# Varying an antibody Fv against a Paenibacillus mRNA interferase

A phenylalanine in a surface loop is the most distinctive residue of this site on the Paenibacillus mRNA interferase. In the starting design, an antibody Fv, both the heavy chain (HC) and the light chain (LC) reached its ring. All structures and binding outcomes here were computed, and none was checked by experiment.

Target sequence: MSLVMERRGAEAKTIKRMEVWEVDLPAGDGSVQGGHRPCVVISNDMGNKYSPVVIVVPLTSSKLKKRMPTHVFVDANECGVFNDSTALCEQVLTVKKERLQYKIFEMPKNYIGKIRNAINISLSL

Starting Fv: VH: QITLKESGPTLVKPTQTLTLTCTFSGFSLSNPDFRASWIRQPPGKALEWLATIGSKDGKFNNPSLKSRLTVTKDTSKNQVVLTMTNMDPVDTATYYCARVNKYISMGYWGQGTLVTVSS VL: DIQMTQSPSSLSTSVGDRVTITCRASQGVDDHLAWYQQKPGKAPKLLIYEASNLESGVASRFSGSGSGTDFTFTISSLQPEDVATYFCQQSGHSPITFGQGTKLEIK

Folding the sequences together gives this model.
């Protein structure tokens, strides 16, 4: 071969803050075994571009009865999705980018403040 | 009376980017109940959902089209915009915009615009 | 994705006849099913939402029934203006998906 070619995977992922991705969570990483959960990216976009990791918060079914100040309701109508959910901001996780499988949707900007407030409550900031 | 109207090019070449605009009349995009979808129909085939945009600009794209889709809205112009990259002849279809109700049904549709993708 | 299978694919019958069209979902969708009418060159028109509810302004000869995986759409007495393609849409699972349609003609 007369050329040295750098081999790369298919497409490099572009990951932005407030995107919701399907994430393959490892067993015993503070999560119930069974792996795949939707998570919102809360890390800043400089970190999202250059770091091998991102920081996420998982989404779960809106069936949760009790409201906690660390929970952020994710309205399907506002988000342009078909089902409501709740972001569990007490469950802040660091994951490798390779764990992010595919982008599901993008949350509206008004959720940035809601998520920030819920994380502040979780961490007593 | 709520009406929707699609506008944009009817002929694009392969690899080009398609931009379609849906203009709402009789319903404001600032309405908190606003939710709209883009849906396409290839000739003689079933409808396919493409993307939905919510009242706070949340965006949900059909995963089968990956990152080819961008949906936005311009509340001041009362318009929803679909951008679809890397067009291919298989993307030839009539493109509709529709208002999504709380039952995830579409009671209001634009007239549709046929987009032909050919060299 | 949930596959929606309609039966029959086409139907030719007479004015005044009862018309029955079925839709089967590949997985249960509860009552989250809609029926649409589409005439050539026109946008779909919503007829039935949530399996059995008639959309405002739609003639009472149209009805729907069923739940889970098996759904039925009925025209009690076919009228000339009912010549169209009819199709179902599920919204019980994401992404929403549509049936391939049933073309209805008059003899």
């Amino acid at each position: 071969m007369s050329l040295v070619m750098e081999r790369r995977g298919a497409e490099a992922k572009t990951i932005k803050r407030m995107e919701v991705w399907e994430v393959d969570l490892p067993a015993g990483d503070g999560s119930v075994q069974g792996g795949h959960r939707p998570c919102v990216v809360i890390s800043n976009d400089m970190g999202n571009k250059y770091s091998p990791v991102v920081i996420v918060v998982p989404l779960t079914s809106s069936k949760l009865k009790k409201r906690m100040p660390t929970h952020v309701f994710v309205d399907a109508n506002e988000c342009g999705v078909f089902n409501d959910s709740t972001a569990l901001c007490e469950q802040v996780l660091t994951v490798k980018k390779e764990r992010l499988q595919y982008k599901i949707f993008e949350m509206p900007k008004n959720y940035i403040g809601k998520i920030r407030n819920a994380i502040n409550i979780s961490l007593s900031l | 009376q709520i009406t929707l109207k699609e506008s944009g090019p009817t002929l694009v070449k392969p690899t080009q980017t398609l931009t379609l605009t849906c203009t709402f009349s009789g319903f404001s995009l600032s309405n908190p109940d606003f939710r709209a979808s883009w849906i396409r129909q290839p000739p003689g085939k079933a409808l396919e959902w493409l993307a939905t945009i919510g009242s706070k600009d949340g965006k949900f794209n059909n995963p089968s089209l990956k990152s080819r889709l961008t949906v936005t809205k311009d509340t001041s112009k009362n318009q929803v915009v679909l951008t679809m990259t890397n067009m291919d002849p298989v993307d030839t279809a009539t493109y509709y915009c529709a208002r999504v109700n709380k039952y995830i049904s579409m009671g209001y549709w634009g007239q549709g615009t046929l987009v032909t993708v050919s060299s | 994705d949930i596959q929606m299978t309609q039966s029959p694919s086409s139907l030719s019958t007479s004015v005044g006849d009862r018309v029955t069209i079925t839709c089967r979902a590949s997985q249960g969708v509860d009552d989250h099913l809609a029926w649409y009418q589409q005439k050539p060159g026109k946008a779909p028109k919503l007829l039935i939402y949530e399996a059995s509810n008639l959309e405002s302004g739609v003639a009472s000869r149209f009805s729907g029934s069923g739940s889970g995986t098996d759904f039925t759409f009925t025209i009690s007495s076919l009228q000339p203006e009912d010549v169209a393609t009819y199709f179902c849409q599920q919204s019980g699972h994401s992404p929403i998906t549509f049936g391939q349609g049933t073309k209805l003609e008059i003899k």

Numbering runs sequentially along each chain, not by an antibody scheme. Binder residues carry HC or LC, and all others belong to the target.

That phenylalanine, F82, initially lay against HC W49, HC F60, HC I104 and LC I96. Nearby, CDR-H2 made backbone hydrogen bonds with N77, E78, C79 and E106, while HC R35 bonded to the backbone of V81. Each variant was built on and compared with the best design so far, called the reference.

## HC G58→N

Introducing HC G58→N lowered predicted binding. The glycine had made a backbone hydrogen bond with E78, and with asparagine the Fv could not be placed reliably. Glycine permits backbone angles that most residues resist, which may have mattered in this loop. The starting design remained the reference.

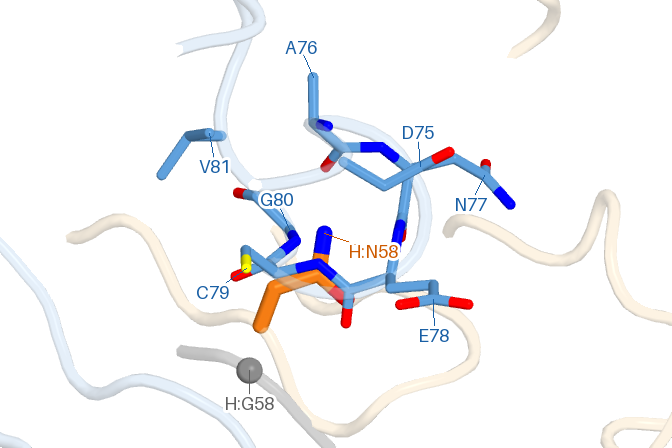
HC G58→N laid onto the earlier pose beside target D75 to V81, with the old side chain gray, the new one orange and the target blue. Each close-up shows one of several predicted models, with close polar atoms joined by dashes; the text goes by what most predictions agree on, which may be fewer bonds.

## HC M106→F/LC S91→R

The binder was changed by HC M106→F/LC S91→R, and predicted binding improved. Neither original residue had kept steady contact with the target, nor did the new phenylalanine, while the arginine just grazed F82 and N83. Such light contacts explain little, and neither substitution can be credited alone. Both were carried into the new reference.

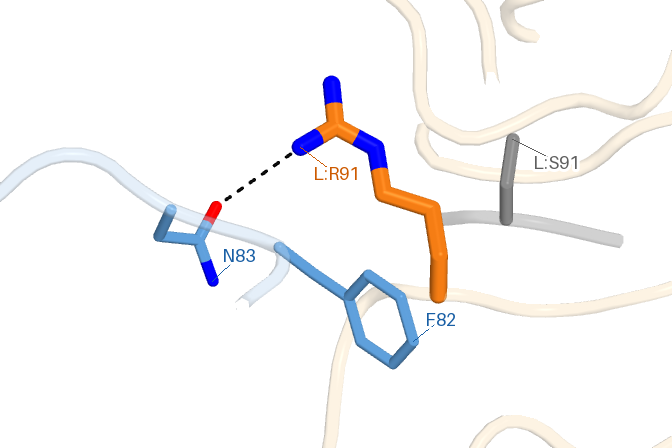
LC S91→R with target F82 and N83.

## HC G54→R

According to the prediction, HC G54→R made the binder far worse at holding the target. The glycine had skimmed the stretch from N77 to G80, whereas the arginine variant had no dependable binding mode. With the backbones running so close, there was probably no room for a long side chain.

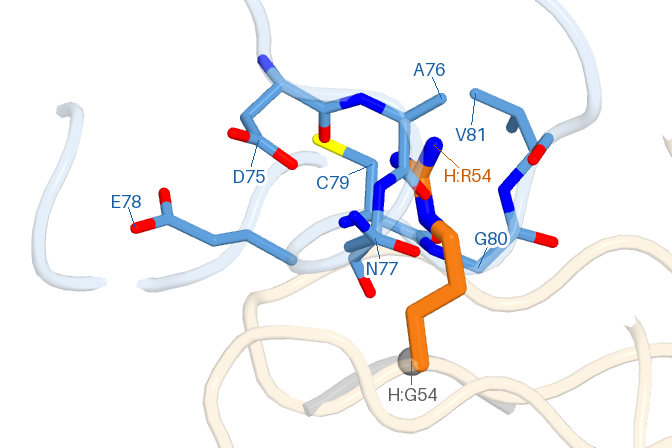
HC G54→R laid onto the earlier pose, with target D75 to V81.

## HC K56→N/HC I104→L

Relative to the reference, HC K56→N/HC I104→L greatly weakened the modelled association. HC K56 had bonded to the E78 backbone and rested against E78 and P108, while HC I104 had leaned on F82. The variant's placement was too uncertain to read contacts from. Shortening the lysine and removing its charge beside a glutamate could have been costly, but so could moving the side-chain branch beside F82.

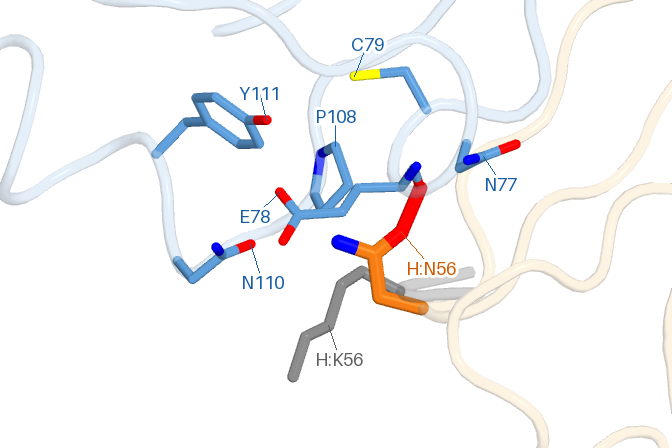
HC K56→N near target E78, P108 and N110.

## HC I104→G

With HC I104→G swapped in, the Fv ended up a stronger predicted binder. Isoleucine had pressed against F82, which glycine only brushed. However, HC V100 and HC F106 now closed on the ring, and LC R91 gained a hydrogen bond to the F82 backbone.

The isoleucine had perhaps been keeping its neighbours at a distance, so that giving up its contact allowed better ones. This variant became the reference.

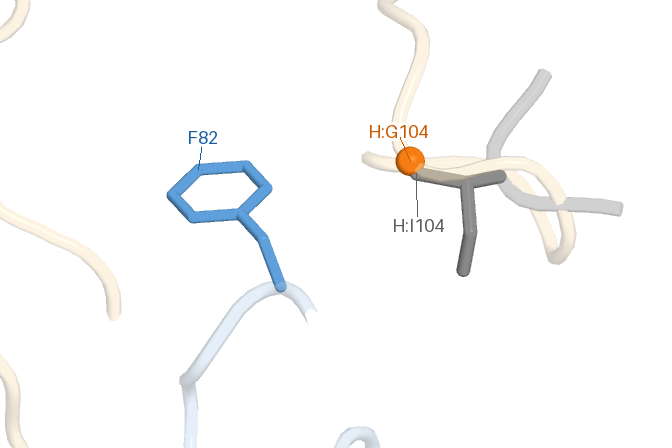
HC I104→G beside target F82.

## HC K59→Q

Introducing HC K59→Q left predicted binding about the same. The lysine's backbone hydrogen bond with C79 gave way to faint contact with C79 and target I104 to E106. Glutamine is also flexible and polar, so the positive charge seemed dispensable here. With no clear gain, the reference kept lysine.

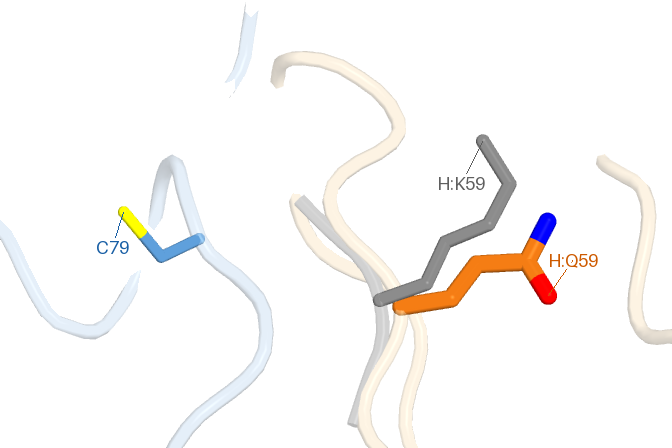
HC K59→Q beside target C79.

## HC F60→M

The substitution HC F60→M brought an enhancement in computed binding. Methionine lay against the same hydrophobic patch as phenylalanine had, formed by target V81, F82, I104 and F105, so the contacts alone do not explain the gain. A flexible side chain may have followed that surface better than a rigid ring. The methionine was carried forward.

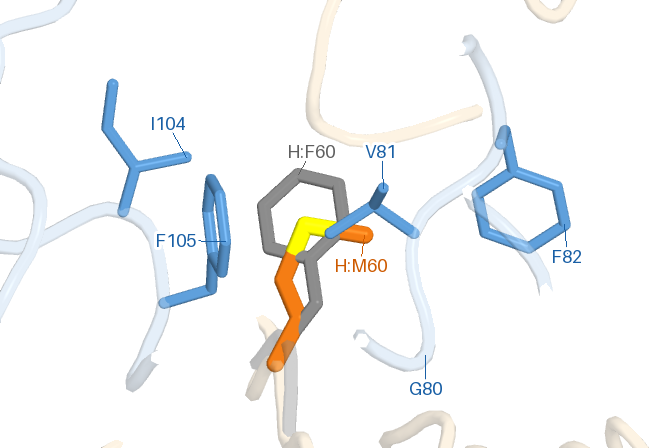
HC F60→M with target G80, V81, F82, I104 and F105.

## HC K59→W

HC K59→W was predicted to leave the binder much worse at holding the target. Tryptophan retained the backbone hydrogen bond with C79 but lacked the one lysine made with E106. Since glutamine had been tolerated with only faint contacts and no charge, the bulk of the indole ring is a likelier cause than the missing bond.

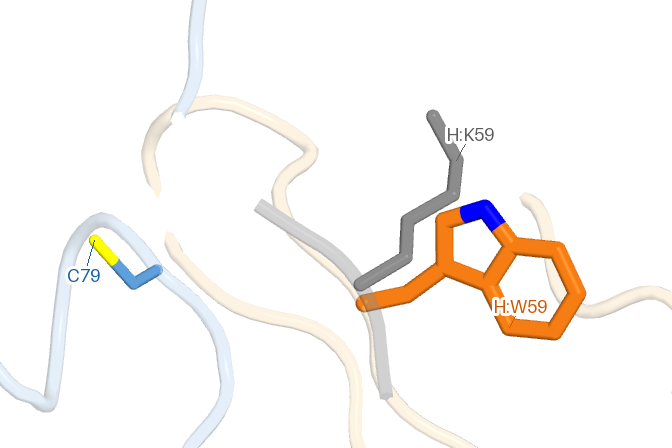
HC K59→W beside target C79.

## HC T52→L/HC I53→T

Compared with the reference, HC T52→L/HC I53→T sharply weakened the predicted association. Leucine added V81 to the G80 and F82 contacts of HC T52, while HC position 53 stayed at the fringe of G80. HC R35 gained a bond to the F82 backbone, and HC D57 reached P108.

Against that, HC R35 came away from G80, HC G58 lost its backbone bond with E78, and HC V100 left F82. The pair may have disturbed the fit of CDR-H2, though their effects cannot be separated.

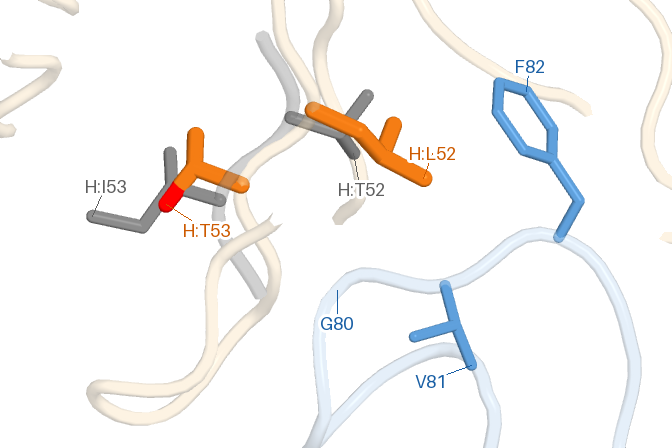
HC T52→L/HC I53→T with target G80, V81 and F82.

## HC F106→W

Swapping in HC F106→W gave a weaker predicted binder. Both aromatic side chains sat against F82, so the contacts offer no clear reason. The larger tryptophan may have fitted less comfortably among the residues surrounding that ring. Phenylalanine stayed.

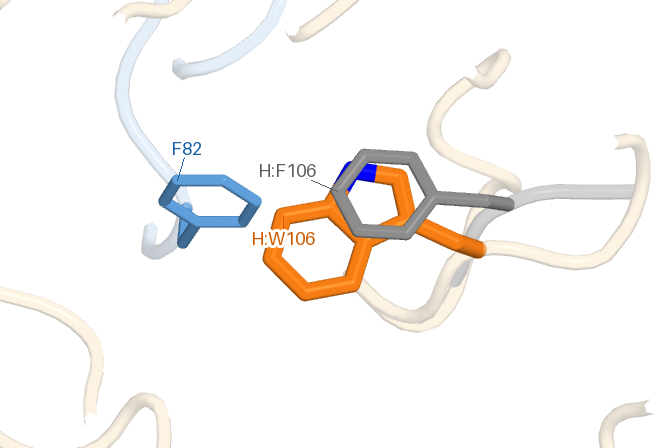
HC F106→W beside target F82.

## HC S55→Y

Introducing HC S55→Y reduced computed binding. Tyrosine preserved the serine's backbone hydrogen bond with N77 and added packing against E78. Farther along, HC K59 lost its backbone bond with E106, and HC M60 lost contact with target F105. Accommodating the ring may have eased the rest of the loop away from the target's strand.

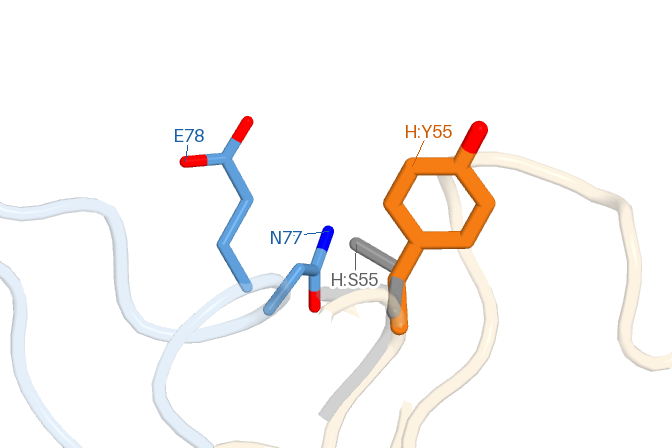
HC S55→Y with target N77 and E78.

## LC I96→F

The binder was changed by LC I96→F, and predicted binding suffered. Phenylalanine met F82 as isoleucine had. New contacts also appeared at target Y102, through packing by HC P63 and a backbone hydrogen bond from LC S94. Those additions do not explain a decline, although the ring may have been a poorer shape for the space beside F82.

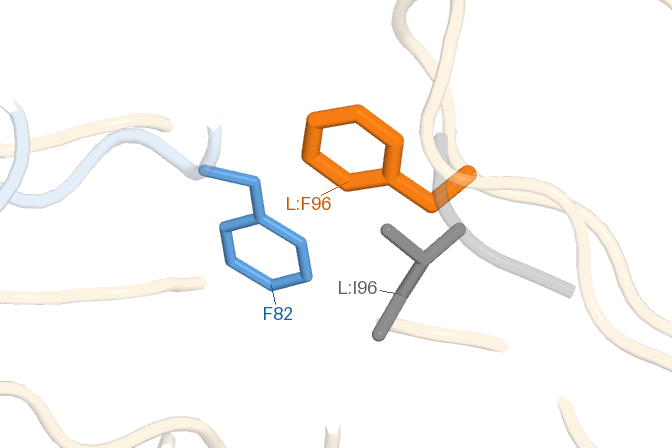
LC I96→F beside target F82.

## HC G54→T

According to the prediction, HC G54→T left the Fv with a far poorer hold on the target. Where glycine had lain lightly along N77 to G80, threonine yielded no trustworthy arrangement of the complex. It is much smaller than arginine and uncharged, which suggests that even a modest branched side chain was too much here.

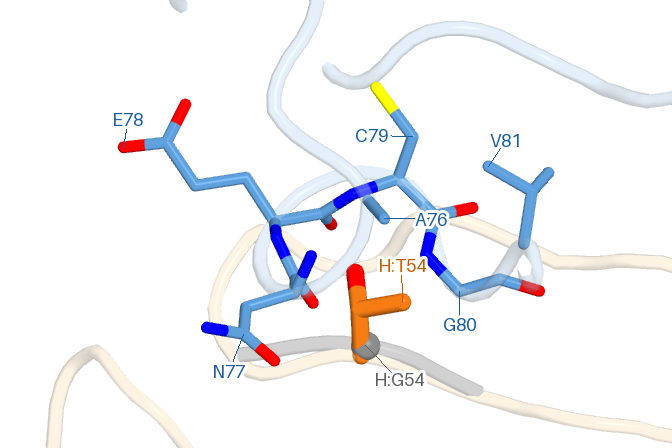
HC G54→T laid onto the earlier pose, with target A76 to V81.

## HC S37→F/LC I96→R

Relative to the reference, HC S37→F/LC I96→R severely weakened the computed association. HC S37 had been just within reach of F82, and LC I96 had rested against it. The variant could not be positioned with confidence. Either extra bulk or a charge in this hydrophobic pocket could have been responsible.

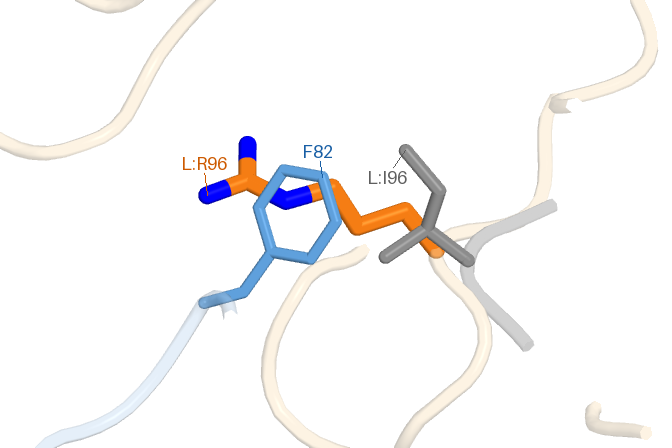
LC I96→R laid onto the earlier pose beside target F82.

## HC G54→F

With HC G54→F in place, the Fv became a much weaker predicted binder. The glycine's glancing contact with N77 to G80 was replaced by packing against G80, V81 and F82, and the binder shifted on the target.

HC R35 lost its contacts with A76 and G80, and its hydrogen bond moved from the V81 backbone to that of F82. LC D30 and LC H32 found hydrogen bonds to S62 and S61, respectively. The ring apparently made room for itself by displacing a better arrangement.

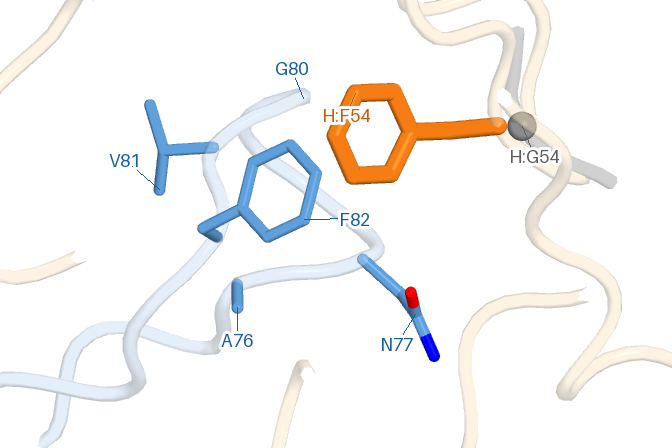
HC G54→F with the old binder laid onto the new pose, near target A76, N77 and G80 to F82.

## HC G54→E/HC G104→T

Introducing HC G54→E/HC G104→T lowered predicted binding steeply. The glycines had made only slight contact, with N77 to G80 and with F82 respectively, and no reliable complex emerged without them. The result matched the other replacements of HC G54, and glutamate might also have been repelled by E78. Threonine could have added crowding near F82, so the cause was not isolated.

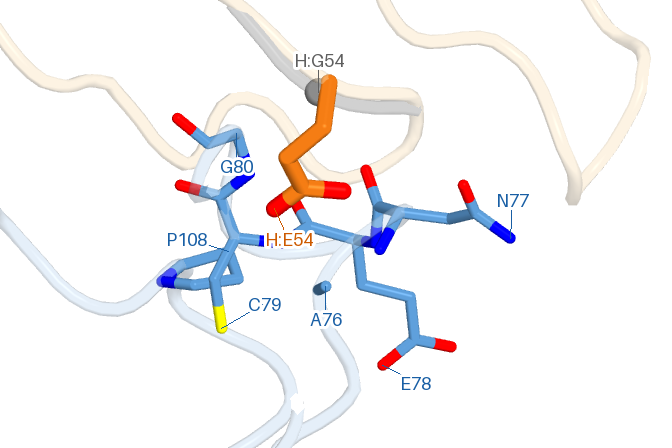
HC G54→E laid onto the earlier pose, with target A76 to G80 and P108.

## HC D33→S/LC I96→F

The pair HC D33→S/LC I96→F impaired modelled binding. Serine, like aspartate, only brushed N77. LC F96 maintained contact with F82, but HC W49 no longer lay against that ring. Since LC I96→F had been unfavorable alone, it may account for this result too. The reference was unchanged.

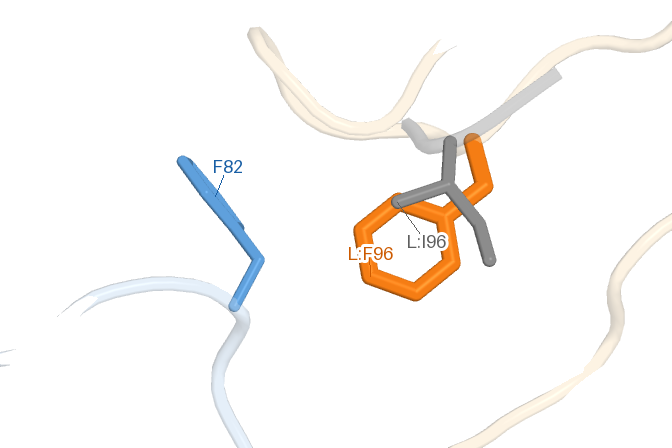
LC I96→F in the paired variant, beside target F82.

## The best design: HC F60→M/HC I104→G/HC M106→F/LC S91→R

The last reference carried these four substitutions. Its predicted binding was far better than that of the start, and its interface was modelled with confidence.

Final Fv: VH: QITLKESGPTLVKPTQTLTLTCTFSGFSLSNPDFRASWIRQPPGKALEWLATIGSKDGKMNNPSLKSRLTVTKDTSKNQVVLTMTNMDPVDTATYYCARVNKYGSFGYWGQGTLVTVSS VL: DIQMTQSPSSLSTSVGDRVTITCRASQGVDDHLAWYQQKPGKAPKLLIYEASNLESGVASRFSGSGSGTDFTFTISSLQPEDVATYFCQQRGHSPITFGQGTKLEIK

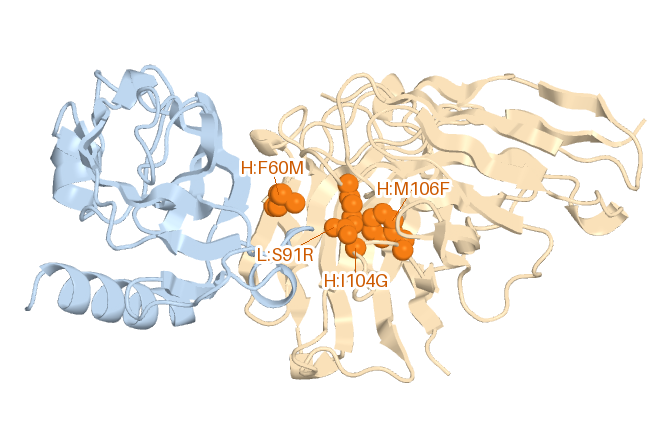
The whole final complex, with the target pale blue, the binder pale orange and the side chains that differ from the start as orange spheres.

## What this target wants from a binder

The predictions favor a fitted hydrophobic pocket around F82, lined by HC W49, HC T52, HC M60, HC V100, HC F106 and LC I96. Extra bulk was no advantage: methionine outranked phenylalanine at HC 60, phenylalanine outranked tryptophan at HC 106, and isoleucine outranked phenylalanine at LC 96. Glycine was preferred to isoleucine at HC 104, apparently because it let the pocket close.

Around that pocket, the favored design used arginines for hydrogen bonding. HC R35 reached N77 and the V81 backbone, while LC R91 reached N83 and the F82 backbone.

The predictions also favor a CDR-H2 that lies close enough to bond with the backbone of N77 to C79 and E106. That means glycine at HC 54 above all, glycine at HC 58, a small residue such as serine at HC 55, and a flexible polar one such as lysine or glutamine at HC 59. They argue against enlarging this loop's side chains or crowding F82, even where doing so adds contacts.